Researcher: The target is a DUF6966 domain-containing protein from Hyphomicrobiales: MPLHPDILRFASALRELETHLCANDAPHWAHHIARCAASIEQSDYYGVERFLGLFGGMGSLNDLILHRNGQMLTTENDELRTLLTRSYEMADALRRERL

The starting antibody Fv, numbered sequentially along each chain, is: VH: QVQLQQSGPGLVKPSQTLSLTCGISGDSVTDKFAAWNWLRQSPSRGLEWLGRTSFNFRWTNDYAVSMKSRITINPDTSRNQFSLQLNSVTPEDTAVYYCARFPILFFLDSAKDRQVWGRGTLVTVSS VL: QSVLTQPPSASGTPGQRVTISCSGSSSNFGSGKLNWYQQVPGKPPKLLIYYNNKRASGVSDRFSGSKSGTSASLAISGLQSEDEADYYCEALDTSLKAAVFGGGTKLTVL

Structure prediction before any mutation:
Amino acid sequence: MPLHPDILRFASALRELETHLCANDAPHWAHHIARCAASIEQSDYYGVERFLGLFGGMGSLNDLILHRNGQMLTTENDELRTLLTRSYEMADALRRERL
Amino acid sequence: QVQLQQSGPGLVKPSQTLSLTCGISGDSVTDKFAAWNWLRQSPSRGLEWLGRTSFNFRWTNDYAVSMKSRITINPDTSRNQFSLQLNSVTPEDTAVYYCARFPILFFLDSAKDRQVWGRGTLVTVSS
Amino acid sequence: QSVLTQPPSASGTPGQRVTISCSGSSSNFGSGKLNWYQQVPGKPPKLLIYYNNKRASGVSDRFSGSKSGTSASLAISGLQSEDEADYYCEALDTSLKAAVFGGGTKLTVL
């Protein structure tokens, strides 16, 4: 059976987020996102919970600010906020749908 | 609307444990969009963040490094509240203590992301 | 000593523009998350500005924030008598994994 369209959209959103993190000197976070995306692409629902689990504590993904040469980036952080919002809302919707 | 109600004794003897409780109405202590914080304020030390608890699949506690050896923040889901315990107090711990709801998912625009503070509780540490 | 540095006082007359400075270090200003609070005597602090320059809900557009390097400013335009209060800056310190505050600035409206 093919993957549900919502799962495909979420995996695509995570890969876009991963690419943005790689491009902006956040390889540790990009690695975590890649693991979540890989799980989702294999139809493993744990990828949804793994992604949502990256938020909450101090220093977690919600606290990430992108920098270059010690300077906070403006456009790249605006895009990060957009990508995080989209990915989070997709993940939260998938979690609620299973419940 | 979210509101916070603080309670606890206003006088604590040196070397004892300071205990305060913060009740929550209009939100849940398990709200994943919020962190539940304790802060304090005194003339000598100003405004200090002490720590927080937050829930996202599991509870996470974050404490100021200066406080880690003495502080515990506990959620209570059945009573919808969270508490502060500060061990081995000295007169330097005399302050107005605040509980506060701080949003933790700043990238999501939502009305529920507002900061809310308790009214404060003066705790005096004295013999 | 507070982790973030603010002048202890500031003053202005009604209608003027006043700025309040805040300075820190790379471990706290490098996080890019600077907040400003207003505190009226007898009340808890109230969030004015978050994420360097964004106004909290219900805050007048007379308040604005800016941040550059390890320095930040809160500006209050069209100063009014009700602006008389204490003002605090706050940042996330990534080394301490903690919120850190300035010592506060007492604003007097003459």
């Amino acid at each position: 059976m093919p993957l549900h369209p919502d799962i495909l959209r979420f995996a695509s959103a995570l890969r876009e987020l991963e690419t943005h993190l790689c491009a902006n000197d956040a390889p540790h976070w990009a690695h975590h996102i890649a693991r979540c995306a890989a799980s989702i692409e294999q139809s493993d629902y744990y990828g949804v919970e793994r992604f949502l689990g990256l938020f909450g504590g101090m220093g977690s993904l919600n606290d990430l600010i992108l920098h270059r040469n010690g300077q906070m980036l403006t456009t790249e952080n605006d895009e990060l906020r957009t990508l995080l919002t989209r990915s989070y809302e997709m993940a939260d919707a998938l979690r609620r749908e299973r419940l | 609307q979210v509101q916070l109600q603080q309670s606890g004794p206003g006088l604590v003897k040196p070397s004892q444990t300071l205990s305060l409780t913060c009740g929550i109405s209009g939100d849940s202590v398990t709200d994943k969009f919020a962190a539940w914080n304790w802060l304090r304020q005194s003339p000598s030390r100003g405004l200090e963040w002490l720590g927080r608890t937050s829930f996202n699949f599991r509870w996470t506690n974050d404490y100021a490094v200066s406080m880690k050896s003495r502080i515990t923040i506990n959620p209570d889901t059945s009573r919808n509240q969270f508490s502060l315990q500060l061990n081995s107090v000295t007169p330097e711990d005399t302050a107005v203590y605040y509980c506060a709801r701080f949003p933790i998912l700043f990238f999501l625009d939502s009305a529920k992301d507002r900061q809310v503070w308790g009214r404060g509780t003066l705790v005096t540490v004295s013999s | 000593q507070s982790v973030l540095t603010q002048p202890p006082s500031a003053s202005g007359t009604p209608g003027q523009r006043v700025t309040i400075s805040c300075s820190g270090s790379s471990s706290n200003f490098g996080s890019g998350k600077l907040n400003w609070y207003q505190q009226v005597p007898g009340k808890p602090p109230k969030l004015l500005i978050y994420y360097n320059n964004k106004r909290a809900s219900g805050v007048s557009d007379r308040f604005s924030g800016s941040k550059s390097g390890t320095s930040a400013s809160l500006a209050i335009s069209g100063l009014q008598s009700e602006d008389e209060a204490d003002y605090y800056c706050e940042a996330l310190d990534t080394s301490l994994k903690a919120a850190v505050f300035g010592g506060g600035t007492k604003l007097t409206v003459l």

Modeller: All the structures and binding outcomes here come from computation, not from measurement.

Researcher: The first step combines heavy-chain Asn56→Lys with light-chain Ala98→Tyr. What happens?

Modeller: Heavy-chain Asn56 hydrogen-bonds to the backbone of target Leu52 and Phe55, while light-chain Ala98 grazes target Met58. The pair is predicted to impair binding severely, and no reliable pose emerges. Lysine may be too long for those backbone bonds, though the bulky tyrosine could also be responsible.

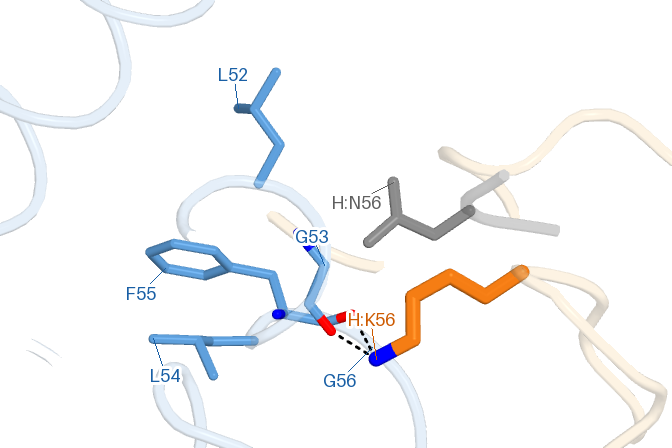
Heavy-chain Asn56→Lys is shown with the old side chain gray, the new one orange, and target Leu52, Phe55 and their neighbours blue. In every panel, a dashed line is a polar contact in that particular model; the text follows the consensus of the predictions, so the two can differ.

Researcher: What about heavy-chain Asn56→Asp with light-chain Tyr51→Leu?

Modeller: The asparagine makes those same backbone bonds, and light-chain Tyr51 rests against target Ile65. This variant ranks far worse than the start, and its placement is uncertain. Aspartate keeps asparagine's shape but cannot donate hydrogen bonds to backbone carbonyls, a plausible cost that cannot be separated from losing the tyrosine ring.

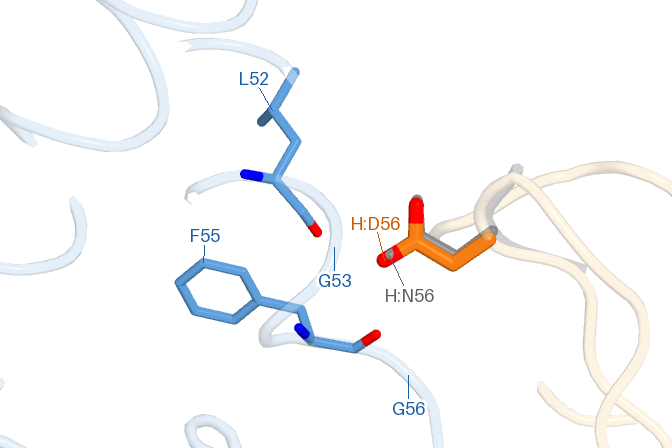
Heavy-chain Asn56→Asp is overlaid on the earlier pose beside target Leu52 and Phe55.

Researcher: And heavy-chain Phe106→Gly and Leu108→Asp with light-chain Leu92→Phe?

Modeller: In heavy-chain CDR3, Phe106 brushes target Arg81, and Leu108 lies against target Thr85 and Tyr88. Light-chain Leu92 meets target Asp63. The calculation strongly disfavors the combination. Neither new heavy-chain residue holds a contact, the new phenylalanine lies against target Met58, and light-chain Lys33 stops packing against target Asp63. Aspartate probably suits the leucine's patch poorly, and glycine may loosen the loop.

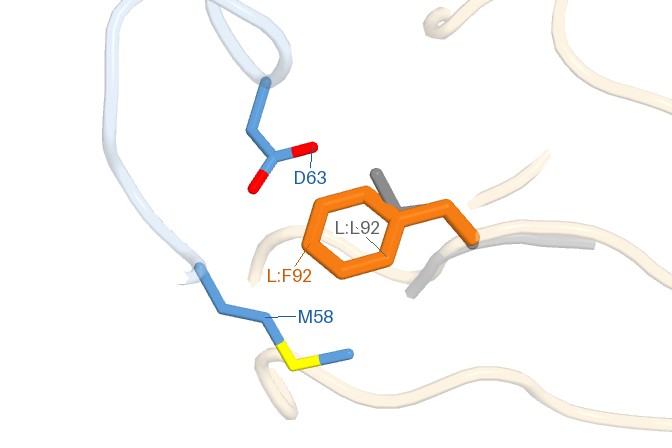
Light-chain Leu92→Phe appears near target Met58 and Asp63, with the old binder overlaid on the new pose.

Researcher: How do light-chain Gly30→Glu and Lys97→Asn fare?

Modeller: The backbone of light-chain Gly30 hydrogen-bonds to target His67, and Lys97 on that chain skims target Met58. The predicted effect is negative. The glutamate only grazes the histidine, while the asparagine stays as peripheral as the lysine. The lost bond may depend on a backbone shape that glycine adopts more easily.

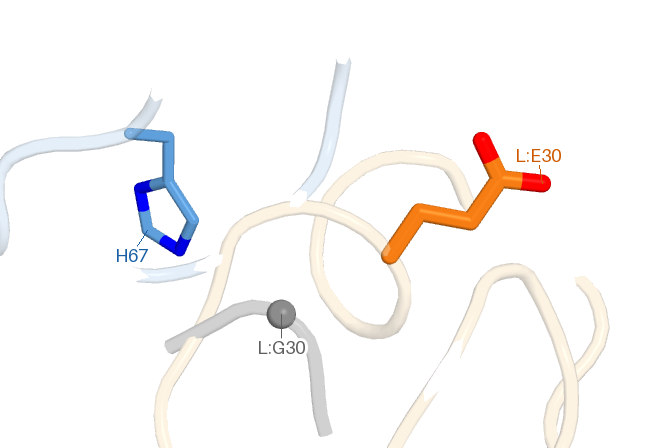
Light-chain Gly30→Glu is shown beside target His67.

Researcher: What comes of heavy-chain Phe33→Met, Phe57→Met and Thr60→Val?

Modeller: Of these heavy-chain residues, Phe33 has no lasting contact, Phe57 covers target Glu49, Leu52 and Arg95, and Thr60 just reaches target Gly57. The ranking is essentially unchanged, so the start remains the running best. The replacements reproduce the old contacts, suggesting that a flexible hydrophobic side chain can stand in for the ring at position 57.

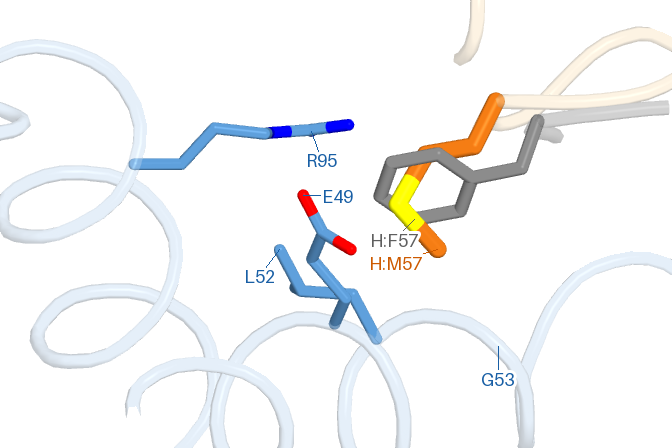
Heavy-chain Phe57→Met is shown among target Glu49, Leu52 and Arg95.

Researcher: What about heavy-chain Arg52→Val with light-chain Lys97→Trp?

Modeller: Heavy-chain Arg52 hydrogen-bonds to the backbone of target Gly56 and lies along target Met58, which the lysine only brushes. These mutations are expected to hurt greatly, and they yield no dependable pose. Valine lacks arginine's reach and donor groups, which may explain it, but tryptophan could also crowd the site.

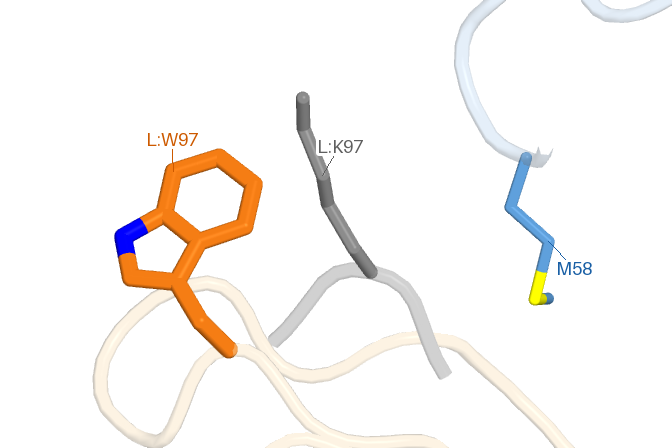
Light-chain Lys97→Trp is overlaid on the earlier pose near target Met58.

Researcher: And heavy-chain Phe106→Tyr with light-chain Lys33→Tyr?

Modeller: The phenylalanine grazes target Arg81. Light-chain Lys33, in CDR1, lies against target Asp63 and Ile65 and forms a salt bridge with the aspartate. The pair is predicted to improve binding and becomes the running best. Light-chain Tyr33 contacts target Ile65 and Met72, heavy-chain Tyr106 has no stable contact, and light-chain Lys54 gains a salt bridge to target Asp78. Hydrophobic packing and the new bridge may outweigh the lost one, although neither mutation is assessed alone.

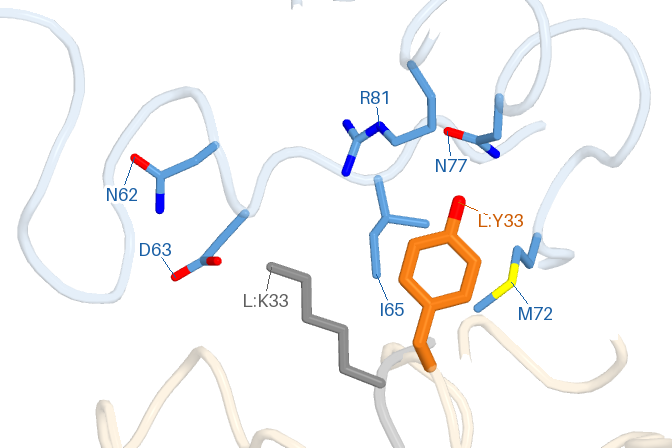
Light-chain Lys33→Tyr is shown with target residues including Asp63, Ile65 and Met72.

Researcher: This step has heavy-chain Asn56→Ser with light-chain Ser31→Tyr and Lys97→Phe. How does it compare?

Modeller: Heavy-chain Asn56 now bonds to the backbone of target Leu52. On the light chain, Ser31 lightly touches target Ile65, His67 and Met72, and Lys97 skims target Met58. The variant ranks far worse than the running best and has no trustworthy pose. Serine may be too short for the backbone bond, or the added rings may not fit.

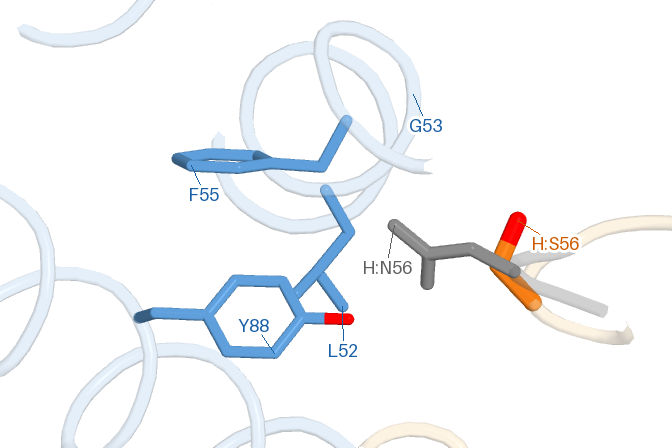
Heavy-chain Asn56→Ser is overlaid on the earlier pose near target Leu52, Phe55 and Tyr88.

Researcher: What does heavy-chain Lys32→Ser do alone?

Modeller: This CDR1 lysine bonds through its backbone to target Tyr88 and forms a salt bridge with target Asp92, but sits near the target's positive Arg95. The calculation favors the mutation, so it is carried forward. Serine keeps the backbone bond and hydrogen-bonds to both charged residues, while heavy-chain Ile104 gains contact with target Tyr88. A small neutral side chain probably relieves repulsion while preserving polar contact.

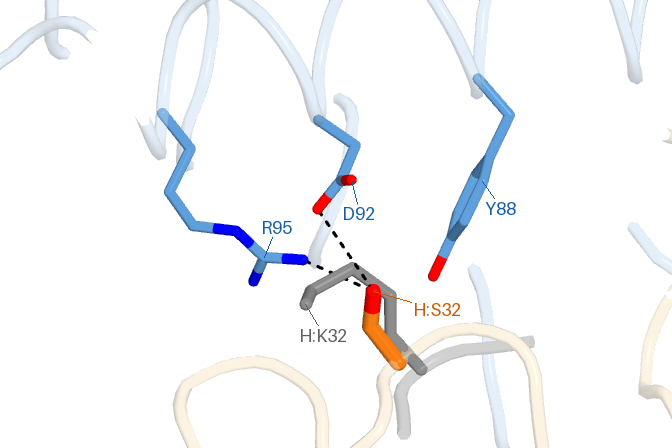
Heavy-chain Lys32→Ser is shown with target Tyr88, Asp92 and Arg95.

Researcher: And heavy-chain Ser32→Thr and Leu108→Met with light-chain Tyr33→Trp?

Modeller: The serine makes the bonds just described, the leucine touches target Thr85 and Glu89, and the tyrosine covers target Ile65 and Met72. The predicted effect is about neutral, and nothing is kept. Threonine retains the bonds and packs against target Arg95, methionine makes no steady contact, and tryptophan keeps only target Ile65. Heavy-chain Phe107 gains target Glu89, while light-chain Ser31 loses target His67, so gains and losses may cancel.

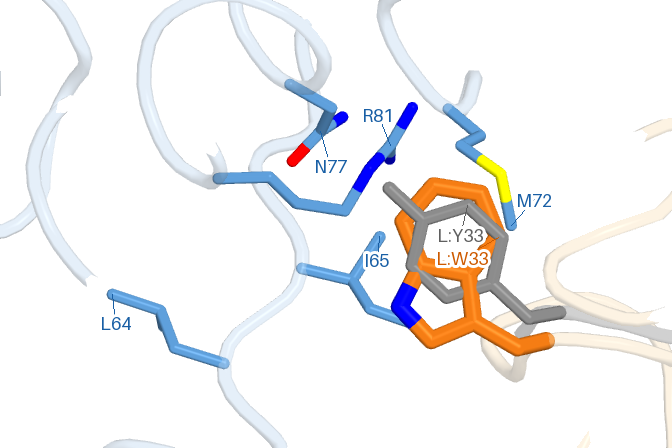
Light-chain Tyr33→Trp is shown with target residues including Ile65, Met72 and Arg81.

Researcher: What about heavy-chain Ser54→Ala with light-chain Ser31→Gly and Gly32→Asn?

Modeller: Heavy-chain Ser54 bonds to the backbone of target Gly56. Light-chain Ser31 meets target His67 through packing and a backbone bond, and the neighbouring glycine grazes target Ile65 and Met72. The trio ranks better and joins the running best. Alanine loses the serine's bond, the new glycine keeps only the backbone bond, and asparagine stays peripheral. Heavy-chain Asn56 gains packing against target Tyr88, but it and heavy-chain Ser32 lose bonds to target Arg95. These contacts do not readily explain the gain.

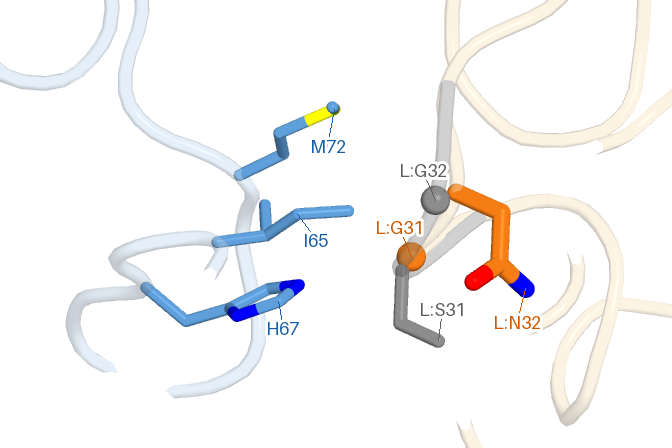
Light-chain Ser31→Gly and Gly32→Asn are shown near target Ile65, His67 and Met72.

Researcher: How does heavy-chain Phe33→Ile fare with light-chain Tyr33→Asn and Tyr51→Val?

Modeller: Heavy-chain Phe33 now lies against target Tyr88, Glu89 and Asp92. Light-chain Tyr33 covers target Ile65 and Met72, and light-chain Tyr51 meets target Arg81. The predicted effect is strongly negative, with no convincing pose. Removing three rings probably sacrifices too much packing, though their separate shares are unknown.

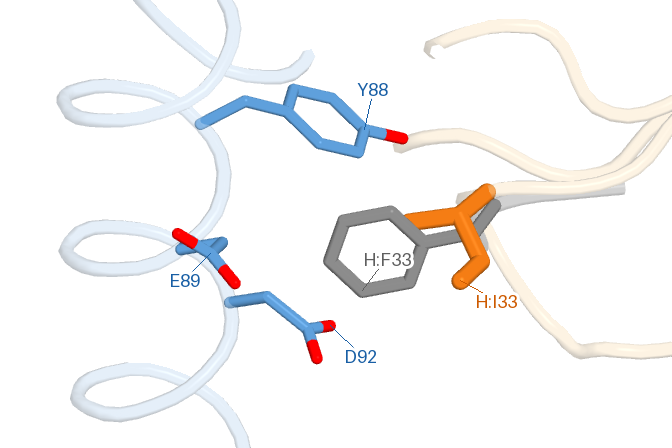
Heavy-chain Phe33→Ile is overlaid on the earlier pose beside target Tyr88, Glu89 and Asp92.

Researcher: And heavy-chain Phe33→Lys and Leu105→Met?

Modeller: The phenylalanine covers that same helical patch, and the leucine contacts target Asn62, Thr85 and Tyr88. This step is predicted to impair binding sharply. The pose changes, leaving lysine without a steady partner and methionine against target Arg81. Both old side chains meet target Tyr88, so together they may hold the binder in position.

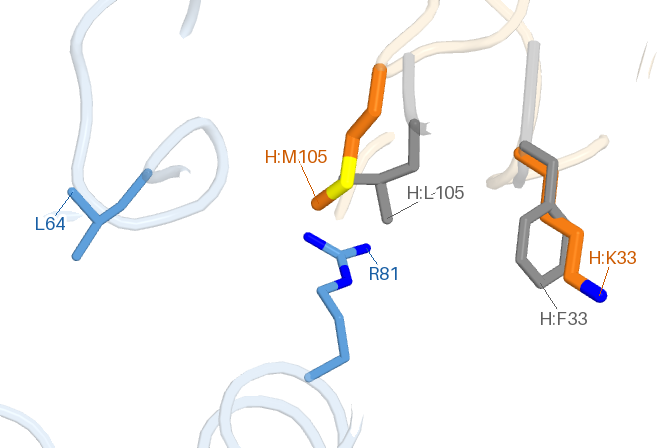
Heavy-chain Leu105→Met and Phe33→Lys appear with target Leu64 and Arg81, with the old binder overlaid on the new pose.

Researcher: What does heavy-chain Asn56→Arg do by itself?

Modeller: The asparagine bonds to the backbone of target Leu52 and nestles against target Phe55 and Tyr88. The mutation is expected to hurt. Arginine bonds to target Leu52 and Phe55, and through its own backbone to target Arg95, but loses the tyrosine contact. Heavy-chain Arg52 loses its packing and Asp62 its bond with target Met58, and light-chain Gly31 loses its bond to target His67. Accommodating the longer side chain may cost contacts elsewhere.

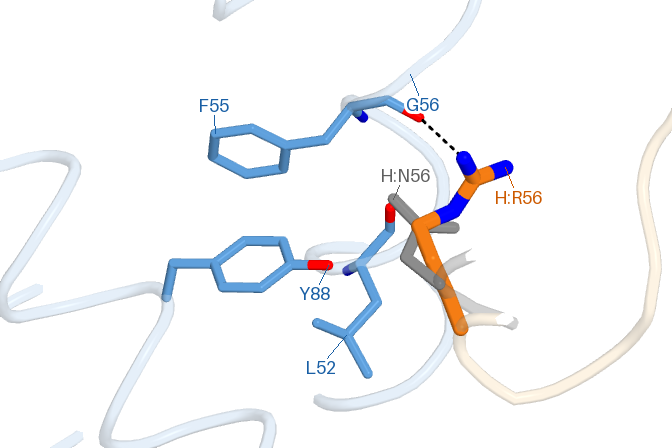
Heavy-chain Asn56→Arg is shown with target Leu52, Phe55, Gly56 and Tyr88.

Researcher: What about heavy-chain Ala54→Gly with light-chain Gly31→His?

Modeller: The alanine brushes target Gly56, and light-chain Gly31 bonds through its backbone to target His67. The pair is disfavored by the calculation. The new histidine bonds to and packs against target His67, while heavy-chain Gly54 has no stable contact. Contacts are gained at target Arg95 and Ile65, but heavy-chain Phe33, Arg52 and Asn56 lose packing against target Glu89, Met58 and Tyr88, respectively. Those losses may outweigh the gains.

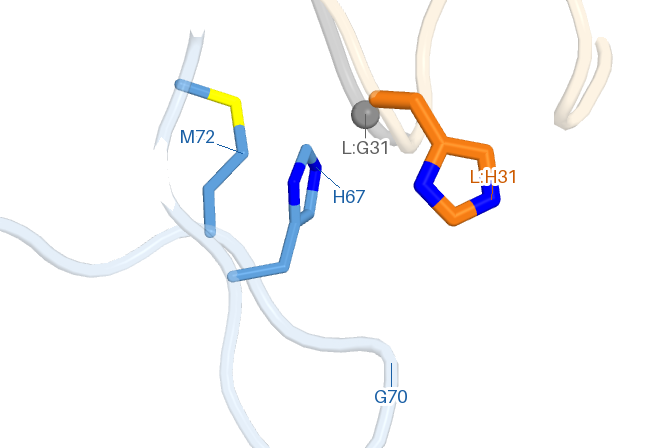
Light-chain Gly31→His is shown near target His67, Gly70 and Met72.

Researcher: Which design is best overall?

Modeller: It carries heavy-chain Lys32→Ser, Ser54→Ala and Phe106→Tyr, plus light-chain Ser31→Gly, Gly32→Asn and Lys33→Tyr. It ranks far better than the start, and its interface is confidently predicted. Its sequence is: VH: QVQLQQSGPGLVKPSQTLSLTCGISGDSVTDSFAAWNWLRQSPSRGLEWLGRTAFNFRWTNDYAVSMKSRITINPDTSRNQFSLQLNSVTPEDTAVYYCARFPILYFLDSAKDRQVWGRGTLVTVSS VL: QSVLTQPPSASGTPGQRVTISCSGSSSNFGGNYLNWYQQVPGKPPKLLIYYNNKRASGVSDRFSGSKSGTSASLAISGLQSEDEADYYCEALDTSLKAAVFGGGTKLTVL

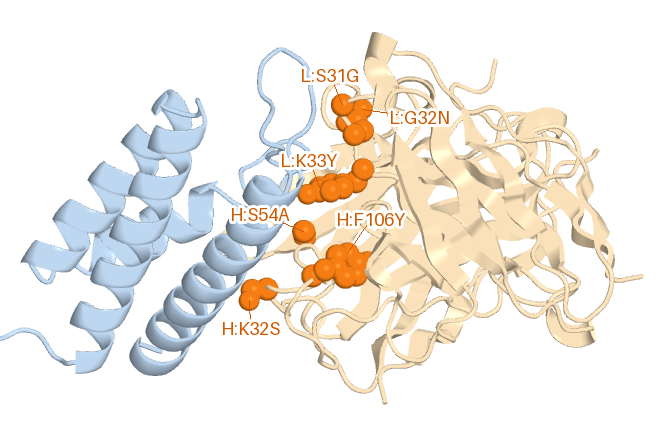
The whole final complex shows the target in pale blue and the binder in pale orange, with side chains that differ from the start as orange spheres.

Researcher: What does this target want from a binder?

Modeller: Around target Tyr88 and Thr85, the predictions favor hydrophobic packing from heavy-chain Phe33, Ile104, Leu105 and Leu108. Beside target Asp92 and Arg95, they prefer a small neutral hydroxyl side chain to lysine at heavy-chain position 32, the only gain traced to a single mutation.

Along target Leu52 to Met58, they favor keeping heavy-chain Asn56 and Arg52, which hydrogen-bond to the target backbone, with phenylalanine or methionine at heavy-chain position 57. Every variant replacing that asparagine ranks worse, although only arginine is assessed alone.

On the light chain, the favored design has an aromatic ring at position 33 against target Ile65, glycines at 30 and 31 near target His67, and Lys54 paired with target Asp78. The predictions argue against putting charges at the heavy-chain packing positions, removing several interface rings together, or adding bulk that gains local contacts at the expense of others.